Reshaping a minibinder against the FAD assembly factor SdhE

The surface covered by this binder is a mostly helical patch of SdhE, an FAD assembly factor from Gammaproteobacteria. A cluster of charged side chains lies beside a stretch of valine, isoleucine and leucine, with a phenylalanine from near the end of the target chain. The starting design, a 72-residue minibinder, laid its second and third helices across this patch. All structures and binding effects described here were computed from modelled interfaces, and none was measured.

Target sequence: MLPGGDGILSELSRLRWRCRRGMRELDVILLNYLETVYPTADADDRAAFRRCLELPDPEILALLTGRGTSPDEAVERVVATIRTAFHPATS

Starting binder sequence: SNLSERQLRLADRLAEKAARRVRKEVGGISEAQFRNIRSGFRAFAIRVFRDGVKDYKRAMERMYRLILALLN

Each mutant was built from the current lead and compared with it. Replacements always refer to the binder, and target residues are marked as such.

R62H, in helix 3, was flagged as probably binding far more loosely than the starting design. The arginine had formed a salt bridge with target E25, and the mutant could not be placed reliably. Histidine, shorter and mostly uncharged, presumably could not maintain that pairing.

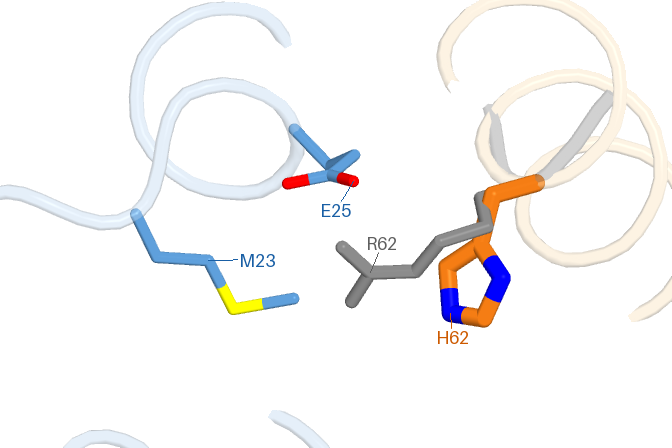
R62H overlaid on the earlier design's pose near target M23 and E25, with the old side chain gray, the new one orange and target residues blue. Here and below, any dashes link polar atoms that lie close in one sampled model; only those that persist from model to model count as bonds in the text.

Against SdhE, V48Y in helix 2 made for a far worse predicted binder. The valine had only grazed target R24, and with tyrosine no convincing bound arrangement emerged. The large ring may have been hard to accommodate.

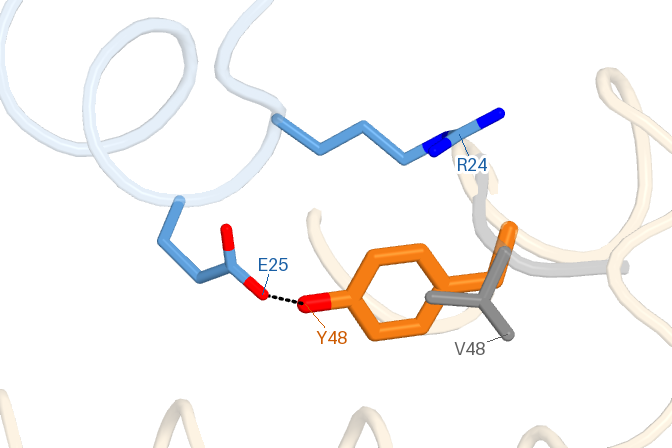
V48Y beside target R24 and E25.

The V48D replacement was predicted to reduce affinity sharply. Exchanging valine's faint contact for an acid near target R24 might seem attractive, yet no dependable complex resulted. A nearby opposite charge does not guarantee a salt bridge, and the contacts left this loss unexplained.

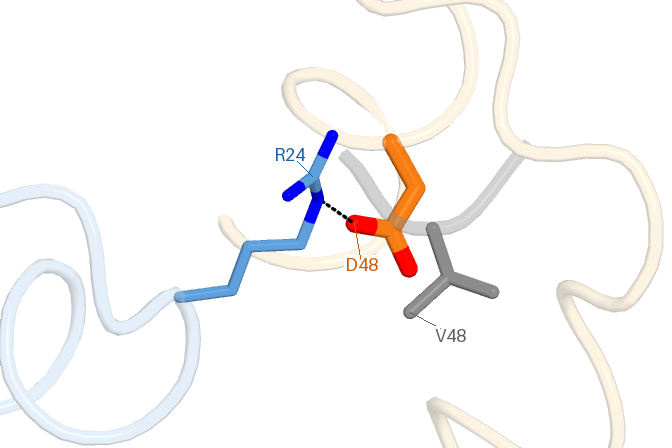
V48D beside target R24.

N72Q, at the binder's tail, registered as probably tighter and became the current lead. The backbone of N72 had hydrogen-bonded to target R83, whereas the glutamine only brushed that residue, so the contacts did not account for the gain.

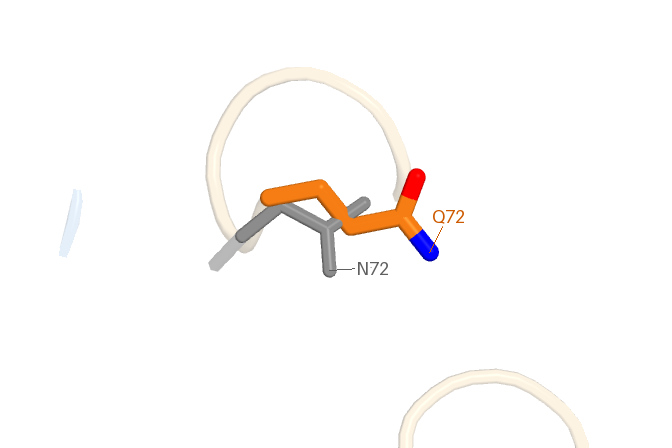
N72Q, with no target residue close enough to be drawn.

G40N/F44H/D51K/L70E made for a far worse binder in the predictions, with no trustworthy placement. F44 had rested against target R24, E25 and V28, D51 had paired with target R24, and L70 had touched target I29 and L64. Reversing a charge or putting an acid against nonpolar residues could each be costly, but the effects were not separated.

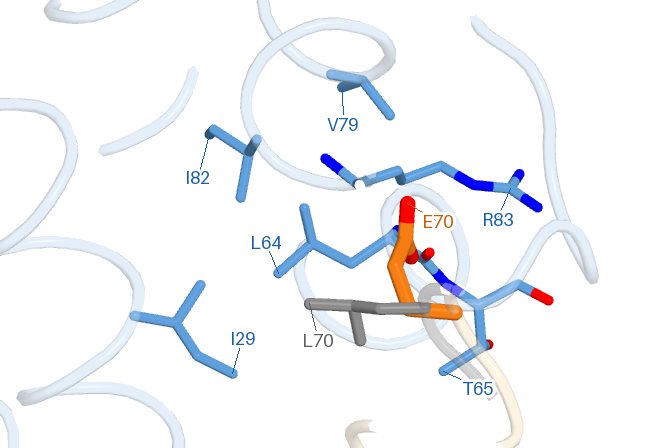
L70E overlaid on the earlier pose, among target I29, L64, T65, V79, I82 and R83.

The G40F replacement in helix 2 was predicted to enhance affinity greatly, and it was carried forward. Glycine had scarcely reached target V28 and F86, while the new ring lay against target I29, N32, A85 and F86. It probably filled a vacant, largely nonpolar space, and removing glycine may also have steadied the helix. Binder R47 gained contact with target R24 as well.

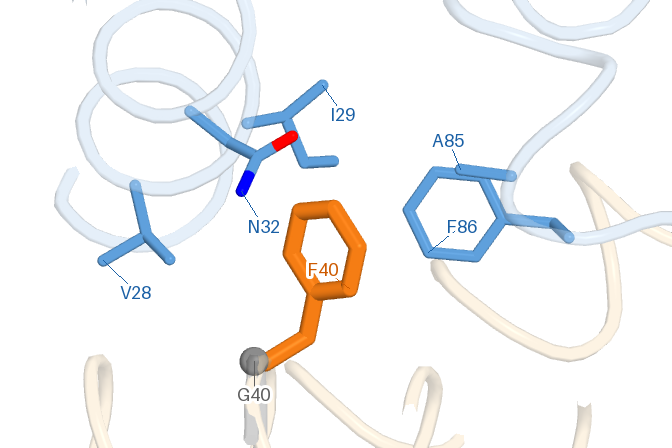
G40F among target V28, I29, N32, A85 and F86.

F40M was flagged as probably looser than the current lead. Methionine kept contact with target I29, N32 and F86 and reached V28, but lost A85. A flexible chain seemed to fill this space less well than a rigid, flat ring.

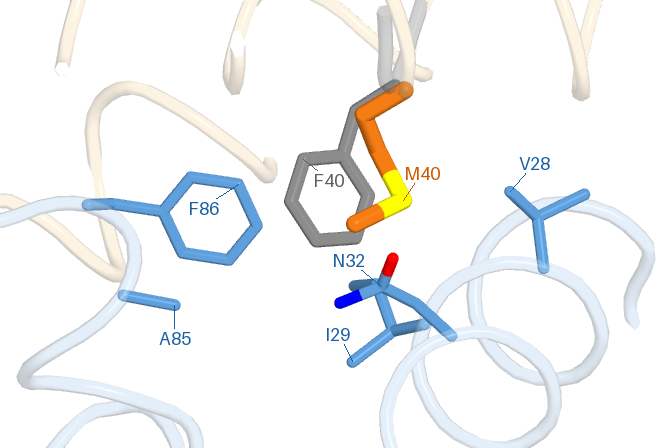
F40M with target V28, I29, N32, A85 and F86.

Against the target, F40L/F44L/M63F/A69E made for a worse predicted binder. L40 traded target I29 and A85 for V28, and L44 lost target E25. In helix 3, F63 reached target I29 and E69 formed a salt bridge with target R67. These additions apparently fell short, though no single replacement could be blamed.

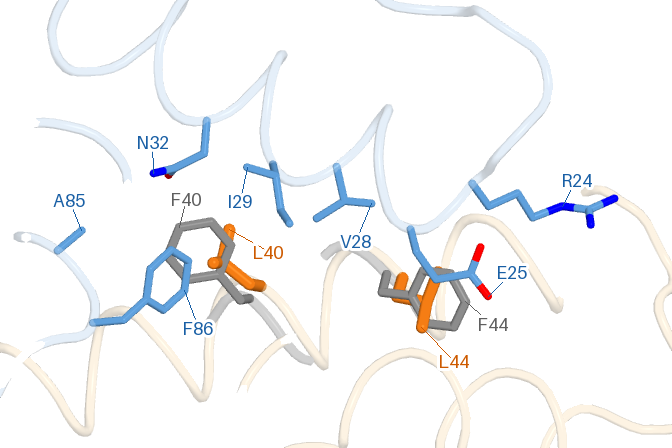
F40L and F44L with target R24, E25, V28, I29, N32, A85 and F86.

The F44L/R47Y/V48N/A59D replacements enhanced computed affinity, and all four entered the current lead. R47 had formed a salt bridge with target D27 but sat near the like charge of target R20. Tyrosine spread across target R20, R24, D27, V28 and L31, with a hydrogen bond to D27 and a backbone hydrogen bond to R24. N48 also hydrogen-bonded to target R24, and L44 retained target R24 and V28. D59 leaned on target R24, although close to the negative charge of target E25. Broader packing and less repulsion at position 47 plausibly helped, but the gain belonged to the set.

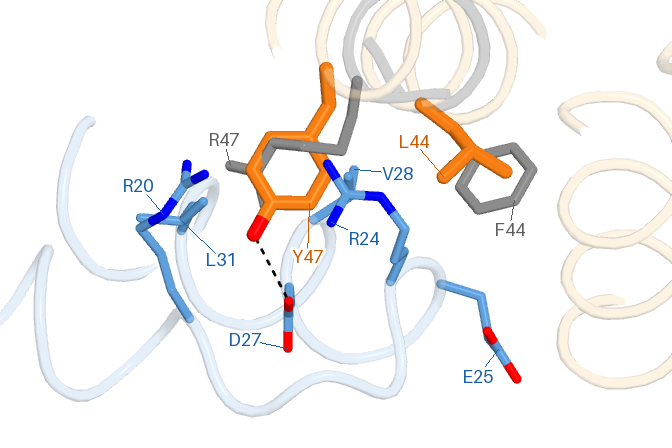
R47Y and F44L with target R20, R24, E25, D27, V28 and L31.

Y47K came out as probably looser than this new lead. Lysine held on to target R24 but gave up the ring's other packing and its hydrogen bond to target D27. It also returned a positive charge to the vicinity of target R20 and R24, suggesting that a neutral aromatic suited this spot better.

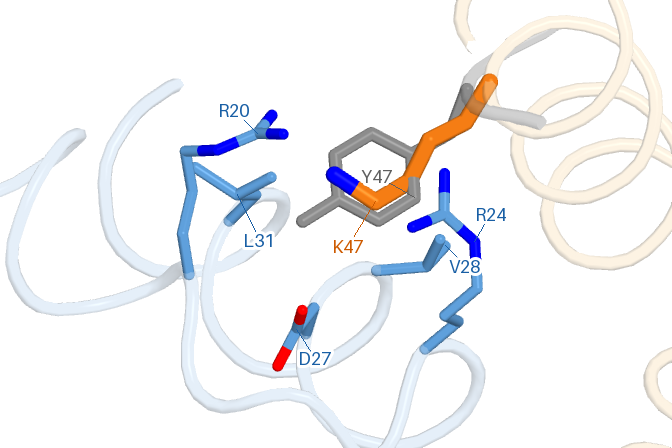
Y47K with target R20, R24, D27, V28 and L31.

Q72T made for an essentially unchanged binder in the predictions, so glutamine stayed. In the current lead, Q72 made a backbone hydrogen bond to target R83, while threonine had no lasting contact. That terminal bond seemed to matter little.

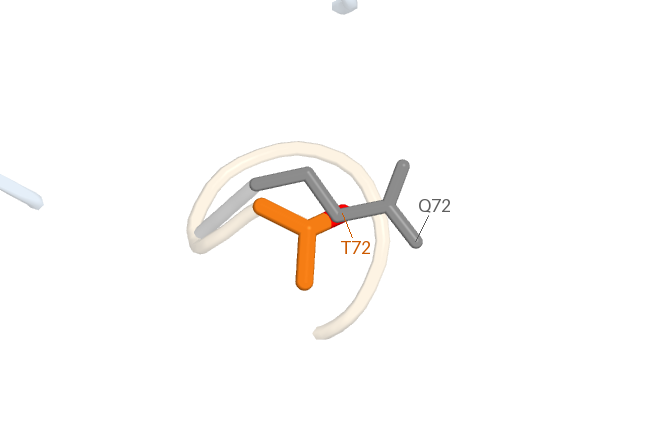
Q72T, with no target residue near enough to be shown.

The M63K replacement in helix 3 was predicted to reduce affinity severely. Methionine had nestled against target E25 and V28, and the mutant found no well-defined binding position. Lysine might have paired with the glutamate, but burying its charge beside the valine probably cost more.

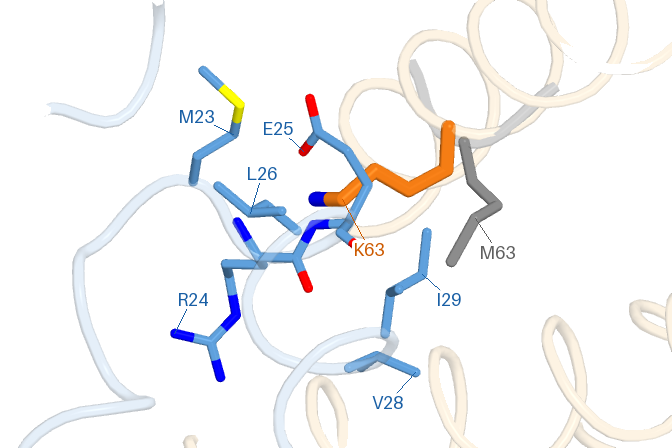
M63K overlaid on the earlier pose, near target M23, R24, E25, L26, V28 and I29.

N48V was flagged as probably indistinguishable from the current lead, which kept its asparagine. Restoring valine removed the hydrogen bond to target R24, while binder Y47 exchanged its backbone bond to target R24 for a bond to target R20. V48N therefore seemed to have added little to the earlier gain.

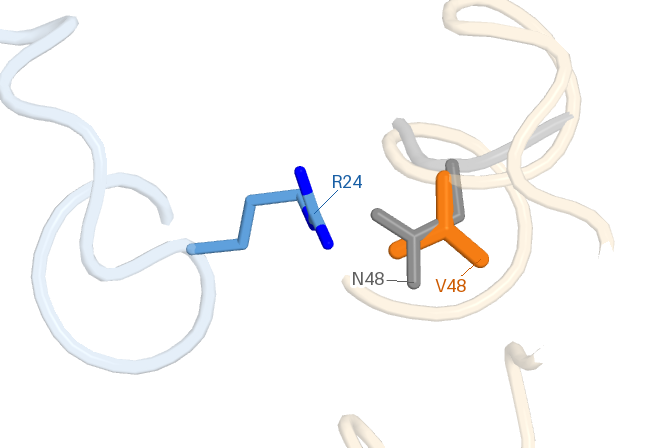
N48V beside target R24.

Against SdhE, S30L/I37F/L44Y/N48Q made for a worse modelled binder. L30, in a loop, found no stable partner, and F37 touched target F86 as isoleucine had. Y44 gained a hydrogen bond to target R24, but Q48 lost one, and binder Y47 lost its bonds to target R24 and D27. Larger neighbors may have disturbed Y47, though the cause was not isolated.

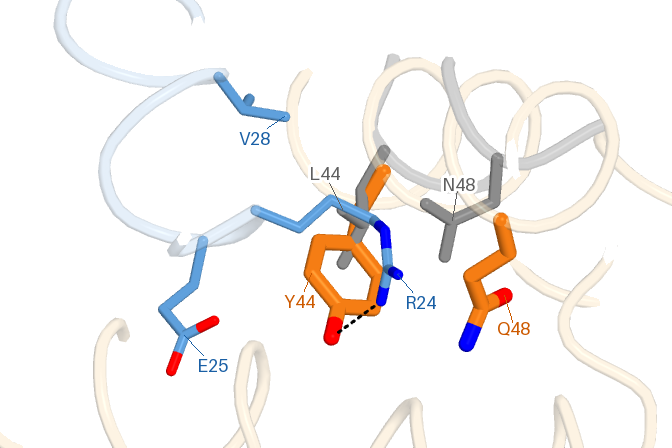
L44Y and N48Q with target R24, E25 and V28.

The F40V/V53N/D59P/Q72F replacements greatly reduced predicted affinity. Of the former ring's partners, V40 reached only target F86. N53 and P59 still touched target R24, while F72 lost the backbone bond to target R83. Lost packing at position 40 and a proline in helix 3 were both plausible contributors.

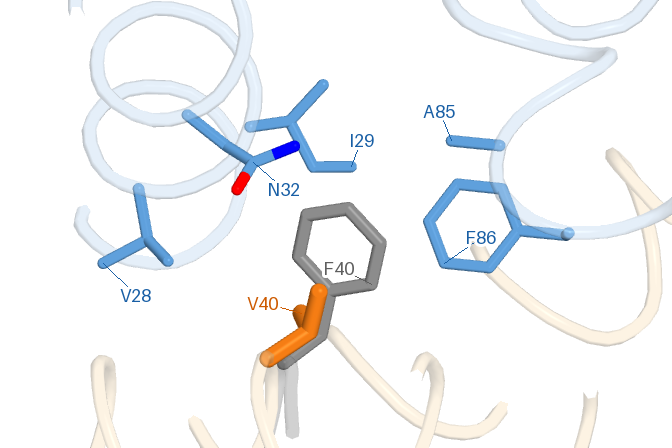
F40V with target V28, I29, N32, A85 and F86.

N48Y registered as probably looser than the current lead. Tyrosine lay against target R24 without asparagine's hydrogen bond, and that arginine also lost its backbone bond from binder Y47 and its packing with binder D51. As with V48Y, bulk here appeared to fit poorly.

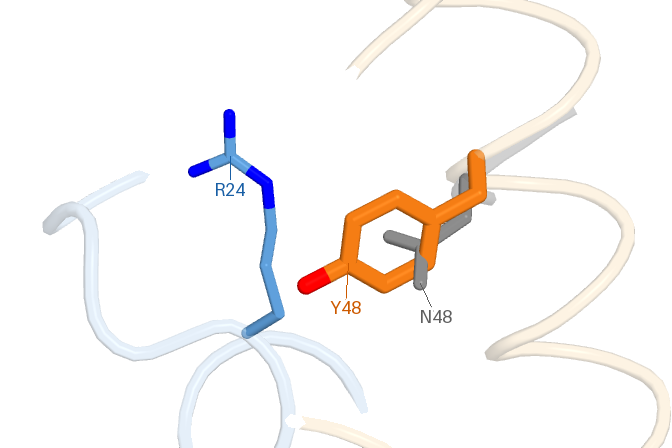
N48Y beside target R24.

L44I made for a binder of about the same expected strength, and leucine was retained. Isoleucine preserved the contacts with target R24 and V28 and added E25, suggesting that either branched nonpolar side chain could cover this spot.

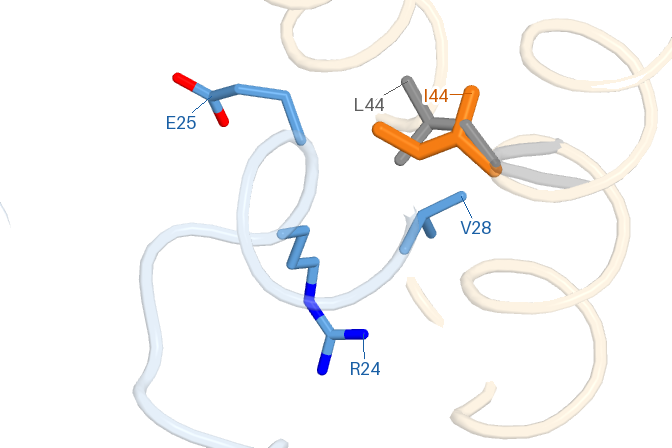
L44I with target R24, E25 and V28.

The Q33F/N48D/D51Q/M63F replacements were predicted to reduce affinity steeply, leaving the bound arrangement uncertain. Q33 had hydrogen-bonded to the backbone of target F86, N48 had bonded to target R24, D51 had formed salt bridges with target R20 and R24, and M63 had covered target E25 and V28. Disrupting several polar links together may have been too much, but the individual costs were unknown.

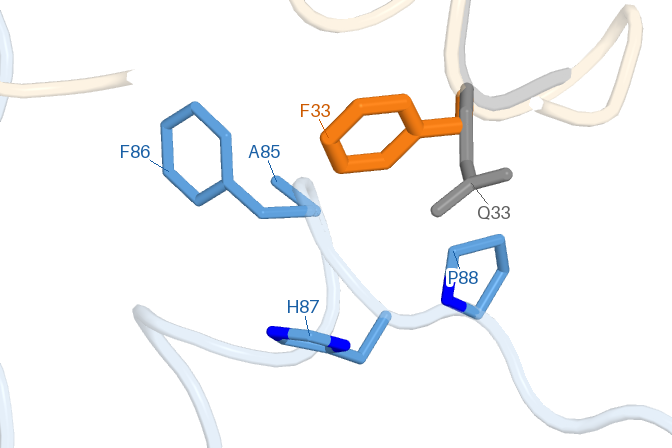
Q33F overlaid on the earlier pose, near target A85, F86, H87 and P88.

The best design overall carried G40F/F44L/R47Y/V48N/A59D/N72Q. Its interface was modelled with confidence, and it was predicted to bind far better than the starting design.

Final binder sequence: SNLSERQLRLADRLAEKAARRVRKEVGGISEAQFRNIRSFFRALAIYNFRDGVKDYKRDMERMYRLILALLQ

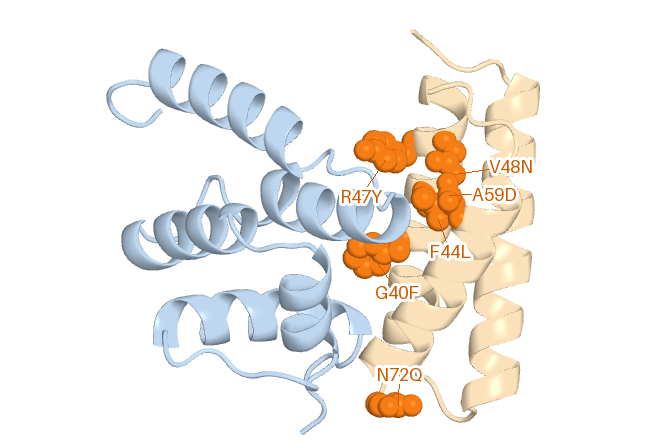
The final complex, with the target pale blue, the binder pale orange and the side chains that differ from the start as orange spheres.

On this face of SdhE, the predictions favored two aromatic anchors on binder helix 2. Phenylalanine at position 40 covered target I29, N32, A85 and F86 and outperformed both glycine and methionine. Tyrosine at 47 combined broad packing with a hydrogen bond to target D27. Around them, the favored binder had leucine or isoleucine at 44, a small uncharged residue at 48, and an aspartate at 51 facing target R20 and R24, although that acid was never changed alone.

On helix 3, the predictions favored arginine at 62 beside target E25 and methionine at 63 against target V28, with binder L66, I67 and L70 continuing the nonpolar face. Glutamine and threonine served about equally at the tail. The choices to avoid, by the same predictions, were a smaller side chain at 40, lysine at 47 or 63, tyrosine or aspartate at 48, and histidine at 62.